# Shaping a minibinder for a Paenibacillus DUF2513 protein

The target is a DUF2513 domain-containing protein from Paenibacillus.

Target sequence: MQLRLNHDCVRDLLLTIEETLPLDAIALTPGLHQHENLSKYEYEEIVYCVSKLREAGFIETIGQDLISPAGRVIKVRGLTYTGHLFLDNIREPSRWKKVKEKADSAGIVALNIMAGLAESYAKKALGLE

Starting binder: NAEELKRQMEEVERQMKEVSEQMDRLEAQGKSQDSPEYQRLVKEYTKLQVRYMELIEELKEAQ

All structures and affinity outcomes here are predictions, with no experimental measurements behind them.

## Step 1: Gln33Leu/Gln49Asp/Tyr52Asp/Glu57Met

Problem: The binder's loop residue Gln33 grazes target residues 64–66. On its second helix, Gln49 contacts target Ala27 and Gly31 and hydrogen-bonds to Leu28's backbone, Tyr52 meets Pro22, and Glu57 lies near acidic Glu19 and Glu36. What do these substitutions do?

Solution: They are expected to reduce affinity sharply. No reliable pose emerges, perhaps because burying aspartates is costly.

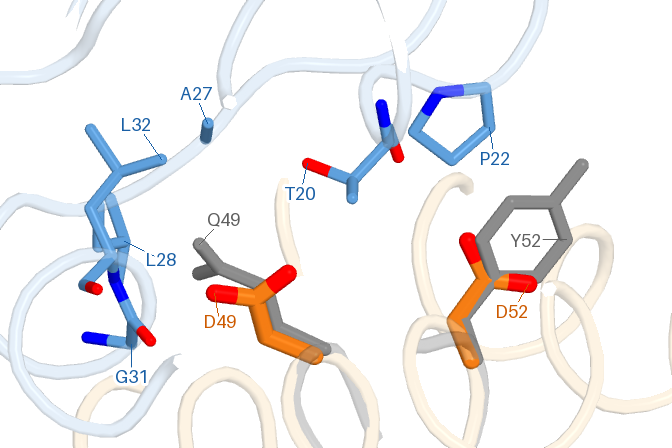
Gln49Asp/Tyr52Asp overlaid on the earlier pose near target Pro22 and Leu28, with old side chains gray, new ones orange and target residues blue. In every panel, a dashed line is a polar contact in that particular model; the description keeps to bonds found in a majority of the models.

## Step 2: Val42Ile/Gln49His/Ile56Val/Glu57Arg

Problem: Val42 skims target Leu28 and Leu66, and Ile56 rests against target Glu19 and Thr20. What if both change alongside Gln49 and Glu57?

Solution: Expected affinity falls steeply. Ile42 packs more closely, but Val56 loses target Thr20, and His49 trades the backbone bond to target Leu28 for one to Thr20. These losses may outweigh removing charge repulsion.

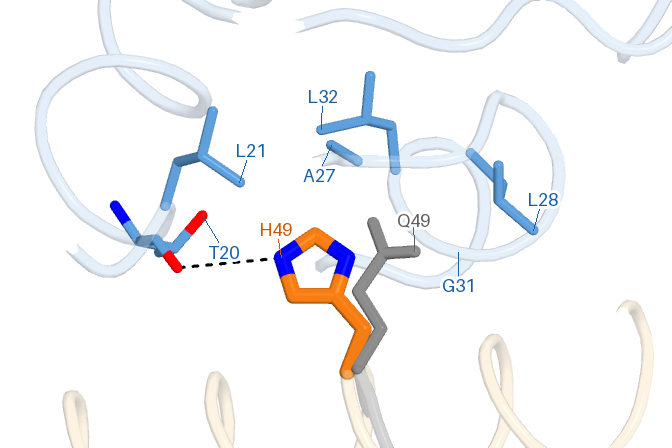
Gln49His near target Thr20, Ala27 and Leu28.

## Step 3: Val42Glu/Tyr52Leu

Problem: Val42 borders target leucines, while Tyr52 covers target Pro22. Will an acid and a leucine serve?

Solution: The pair is expected to reduce affinity greatly, leaving no dependable pose. Glutamate probably suits those leucines poorly, and proline often favors an aromatic partner.

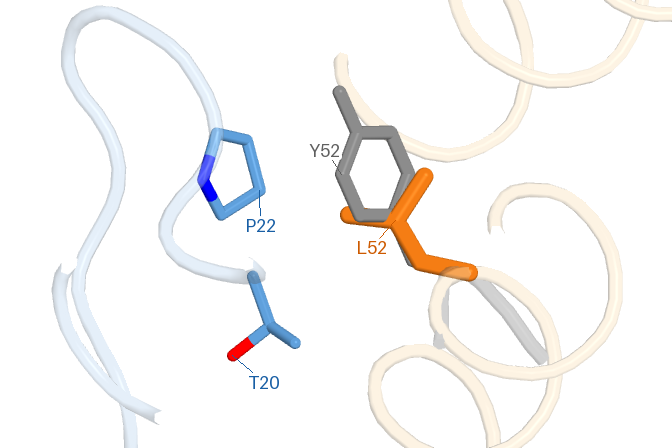
Tyr52Leu overlaid on the earlier pose near target Thr20 and Pro22.

## Step 4: Glu27Ser/Gln49Asp/Val50Ser/Ile56Gly

Problem: Glu27, on the first helix, forms a salt bridge with target Lys75, and Val50 touches target Gln34. What if they shrink along with Gln49 and Ile56?

Solution: A large reduction in affinity is expected, and placement becomes uncertain. Shorter side chains probably surrender contacts, while glycine may destabilize the helix.

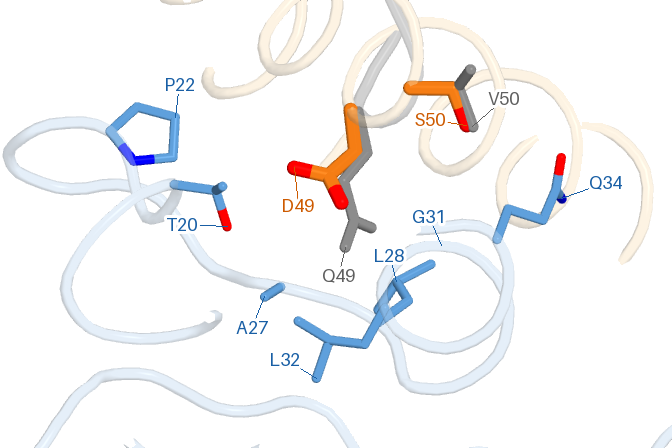
Gln49Asp/Val50Ser overlaid on the earlier pose near target Leu28 and Gln34.

## Step 5: Tyr52Lys/Lys60Tyr

Problem: Tyr52 meets target Pro22, and Lys60 pairs with target Glu19. Can ring and charge trade places?

Solution: The swap is expected to reduce affinity severely. No credible pose results, plausibly because both residues leave chemically suitable partners.

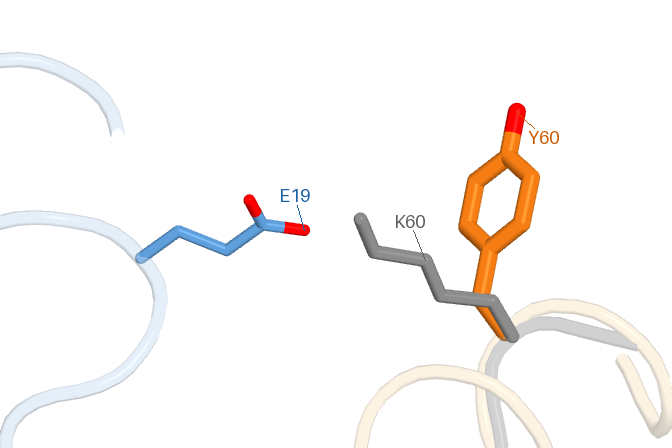
Lys60Tyr overlaid on the earlier pose beside target Glu19.

## Step 6: Gln33Glu/Thr46Ile

Problem: Gln33 only brushes the target's 64–66 loop, and Thr46 sits against target Pro30. What follows from an acid and a larger hydrophobe?

Solution: Together they are expected to enhance affinity, and this design becomes the incumbent. Glu33 contacts target Leu66 and Ile67, hydrogen-bonding to the latter's backbone. Ile46 adds target Leu28, and Tyr52 adds target Thr20. Fuller packing probably helps, though neither substitution is isolated.

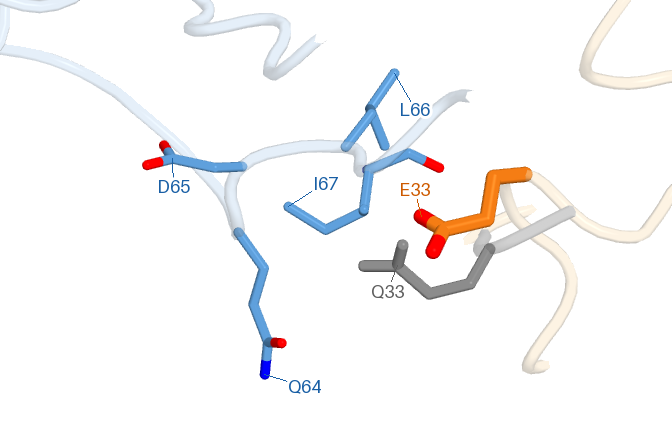
Gln33Glu beside target Leu66 and Ile67.

## Step 7: Glu33Ala/Tyr38Asp/Tyr45His/Gln49Leu

Problem: Glu33 and Tyr38 contact target Leu66. Tyr45 packs against target Ile26 and Leu28 and, like Gln49, bonds to that loop's backbone. What happens when all are replaced?

Solution: Expected affinity drops far below the incumbent's. The binder shifts pose: Ala33 and Asp38 disengage, His45 bonds to target Lys75, and Leu49 meets target Leu66 and Val73. The lost backbone bonds may have set the original alignment.

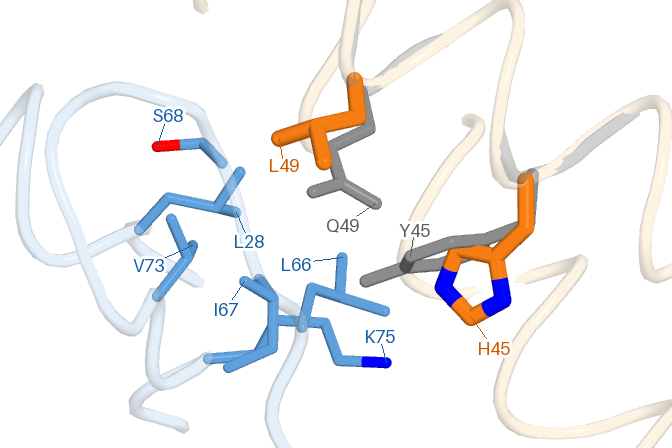
Gln49Leu/Tyr45His near target Leu66, Val73 and Lys75, with the old binder overlaid on the new pose.

## Step 8: Tyr38Phe/Met53Thr/Ile56Arg/Glu57Gln

Problem: Met53 spans target Thr20 and His35. How does shortening it play out while Tyr38, Ile56 and Glu57 also change?

Solution: The set is expected to reduce affinity. Phe38 keeps target Leu66, Arg56 bonds to target Glu19's backbone, and Gln57 hardly engages. Thr53 loses target His35 and Tyr52 loses target Thr20, suggesting thinner packing.

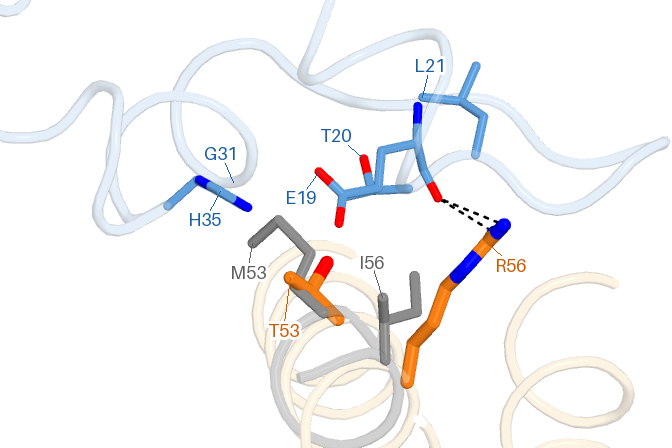
Ile56Arg/Met53Thr near target Glu19, Thr20 and His35.

## Step 9: Glu33Leu/Tyr45Asn/Tyr52Glu/Met53Arg

Problem: Glu33 and Tyr45 hold target loops, while Tyr52 and Met53 flank target Thr20. How does this combination fare?

Solution: It is expected to reduce affinity substantially and yields no trustworthy pose. Charging both residues around target Thr20 may be responsible, but blame cannot be assigned individually.

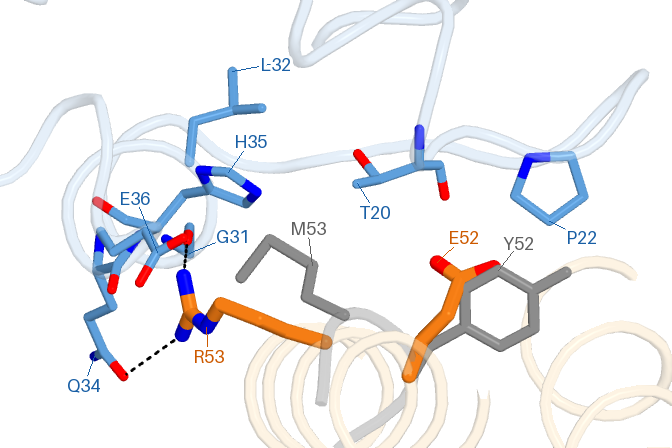
Met53Arg/Tyr52Glu near target Thr20, Pro22 and His35.

## Step 10: Tyr45Trp/Ile46Asn/Val50Gln/Ile56Ser

Problem: Ile46, Val50 and Ile56 lie against target Pro30, Gln34 and Thr20, respectively. What if they turn polar while Tyr45 grows?

Solution: A major loss of affinity is expected. The pose is unresolved, possibly because so much nonpolar surface disappears.

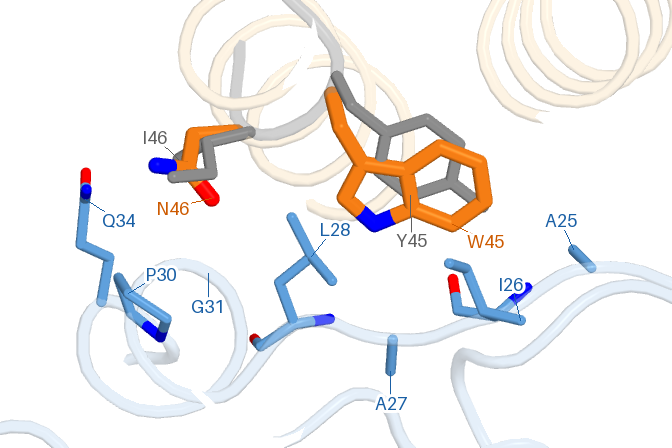
Tyr45Trp/Ile46Asn overlaid on the earlier pose near target Ile26, Leu28 and Pro30.

## Step 11: Tyr38Leu/Tyr45Lys

Problem: Tyr38 leans on target Leu66, and Tyr45 on target Ile26 and Leu28. Can nonaromatic residues substitute?

Solution: These are expected to reduce affinity sharply. Lys45 preserves tyrosine's contacts, but Leu38 scarcely reaches target Leu66, and Ile46 loses target Leu28. With gains elsewhere, the contacts do not explain so large a drop.

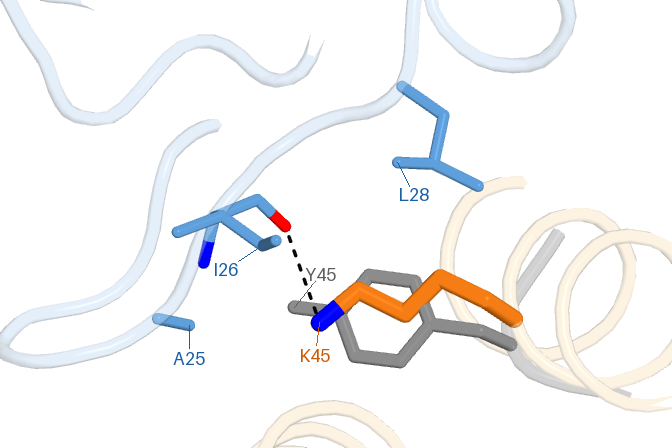
Tyr45Lys near target Ile26 and Leu28.

## Step 12: Tyr38Trp/Tyr45Lys

Problem: What if Lys45 instead comes with tryptophan replacing Tyr38, beside target Leu66?

Solution: Expected affinity again falls greatly, now without a convincing pose. The shared lysine is a suspect, although it is never tried alone.

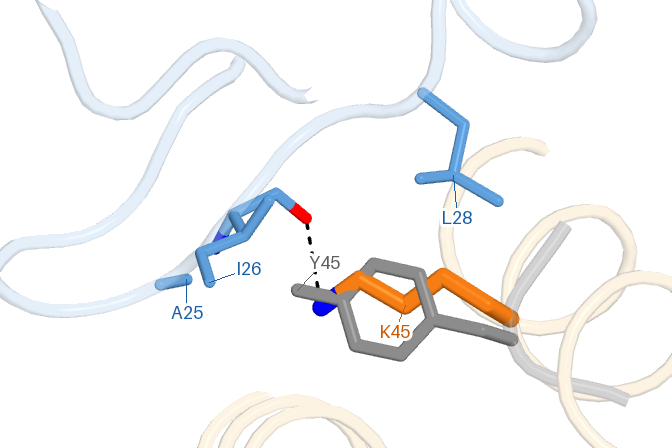
Tyr45Lys beside target Ala25, Ile26 and Leu28.

## Step 13: Glu13Ala/Lys17Arg/Tyr38Val/Tyr45Asn

Problem: On the first helix, Glu13 touches target Pro22 and Lys17 has no lasting partner. What happens when they change and Tyr38 and Tyr45 shrink?

Solution: The combination is expected to enhance affinity and becomes the incumbent. Arg17 bonds to target Leu23's backbone and contacts Asp24 and Ala25. Ala13 and Val38 keep their partners, and Asn45 retains the backbone bond to target Ile26, though Glu33 loses its bond to Ile67.

Binder Met16 now reaches target Ala25, while binder Ser20 and Met23 reach Ile26. A smaller residue 45 may let the first helix approach, but step 9 shows that asparagine alone guarantees nothing.

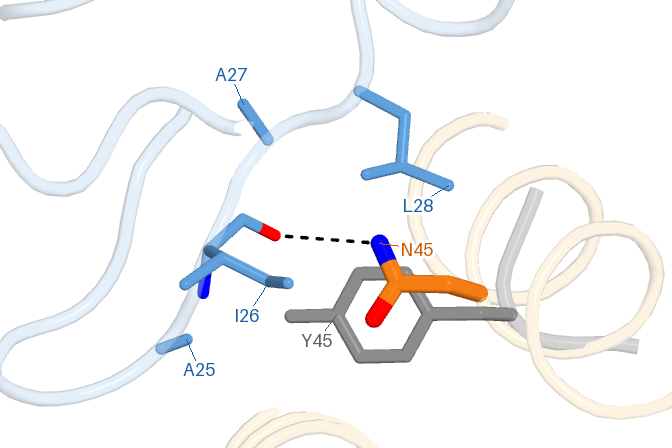
Tyr45Asn near target Ala25, Ile26 and Leu28.

## Step 14: Arg17Lys/Glu27Ile/Gln39Glu/Asn45His

Problem: Arg17, Glu27, Gln39 and Asn45 bond to the backbone of target Leu23, Gln64, Ile67 and Ile26, respectively. Glu27 also pairs with target Lys75. Are they replaceable?

Solution: This set is expected to reduce affinity. Of those backbone bonds, only the one at position 45 survives. Binder Asp24 takes over target Lys75, apparently without compensating fully.

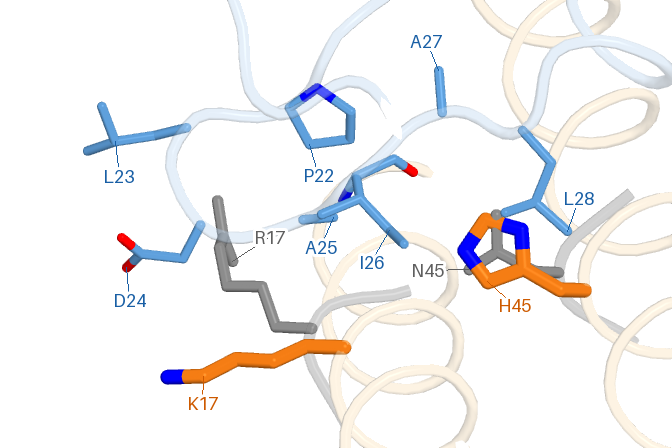
Asn45His/Arg17Lys near target Leu23, Asp24 and Ile26.

## Step 15: Glu27Gln/Met53Thr

Problem: Glu27 engages target Gly63, Gln64 and Lys75, and Met53 reaches target Thr20 and His35. Do neutral polar replacements suffice?

Solution: They are expected to reduce affinity drastically. Gln27 keeps only a hydrogen bond to target Lys75, and Thr53 hardly meets its partners. Lost charge and lost reach may both matter.

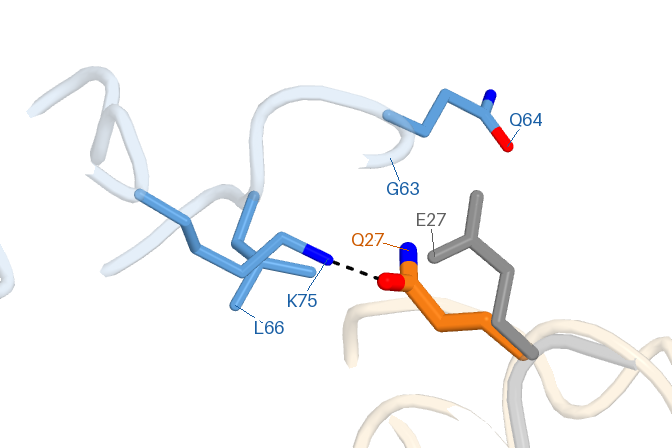
Glu27Gln near target Gly63, Gln64 and Lys75.

## Step 16: Arg17Trp/Asp24Phe

Problem: Arg17 lies along target residues 23–25, while binder Asp24 grazes target Ile62. What do aromatic rings offer?

Solution: A reduction in affinity is expected. Phe24 packs against target Ile62, but Trp17 retains only target Asp24. The missing backbone bond may outweigh the added packing.

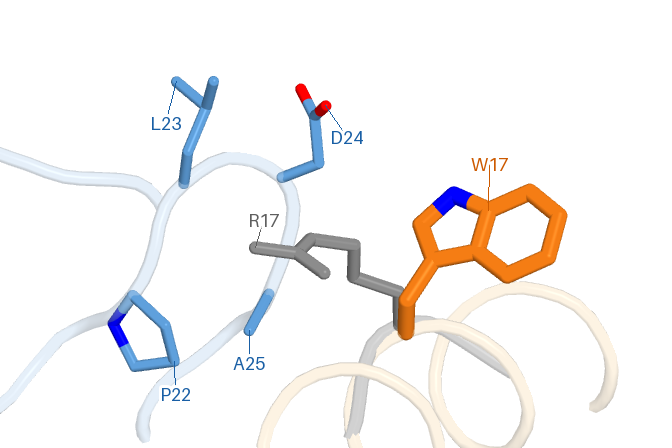
Arg17Trp near target Leu23, Asp24 and Ala25.

## Step 17: Asp24Gln/Ile46Thr/Tyr52Phe/Met53Glu

Problem: Binder Asp24 skims target Ile62, Ile46 covers target Leu28, Pro30 and Gly31, and Tyr52 and Met53 flank target Thr20. What results from changing them together?

Solution: Expected affinity declines steeply. Gln24 packs against target Ile62, and Phe52 and Glu53 keep their partners, but Thr46 holds only target Pro30. Reduced packing and a partly buried acid are plausible causes.

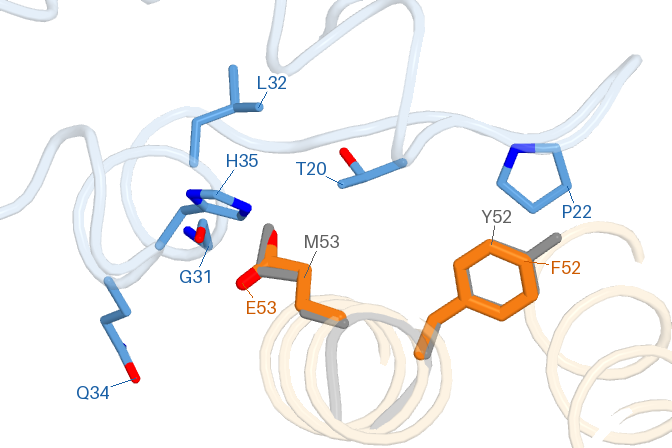
Met53Glu/Tyr52Phe near target Thr20, Pro22 and His35.

## What this target wants

The best design comes from step 13 and carries Glu13Ala/Lys17Arg/Gln33Glu/Tyr38Val/Tyr45Asn/Thr46Ile. Its interface is confidently modelled, and its predicted affinity far exceeds the starting binder's.

Final binder: NAEELKRQMEEVARQMREVSEQMDRLEAQGKSEDSPEVQRLVKENIKLQVRYMELIEELKEAQ

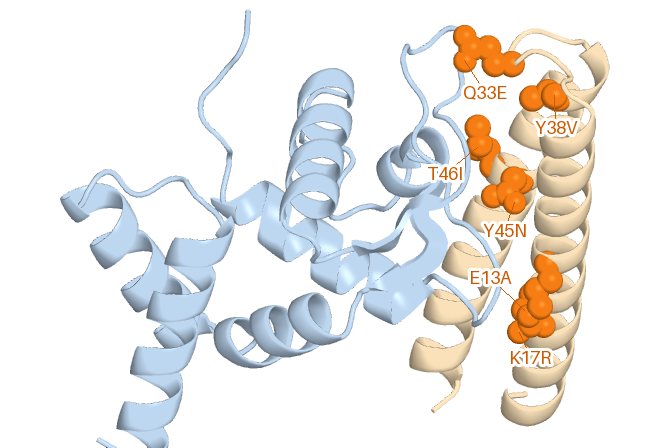
The final complex, with the target pale blue, the binder pale orange and side chains that differ from the start as orange spheres.

The predictions favor polar side chains that bond to the target's loop backbones: Arg17 to Leu23, Gln39 to Ile67, Asn45 to Ile26 and Gln49 to Leu28. They also favor complementary charges, with binder Glu27 facing Lys75 and binder Lys60 facing Glu19.

Packing appears best served by Ile46 over target Leu28 and Pro30, an aromatic residue 52 against target Pro22, and nonpolar Met53 and Ile56 around target Thr20. Compact Val38 suffices beside target Leu66.

Because substitutions always come in groups, these preferences remain inferences. The predictions argue against shortening or charging residues 52, 53 and 56, making 46 polar, replacing Gln49, or removing the charge at 27.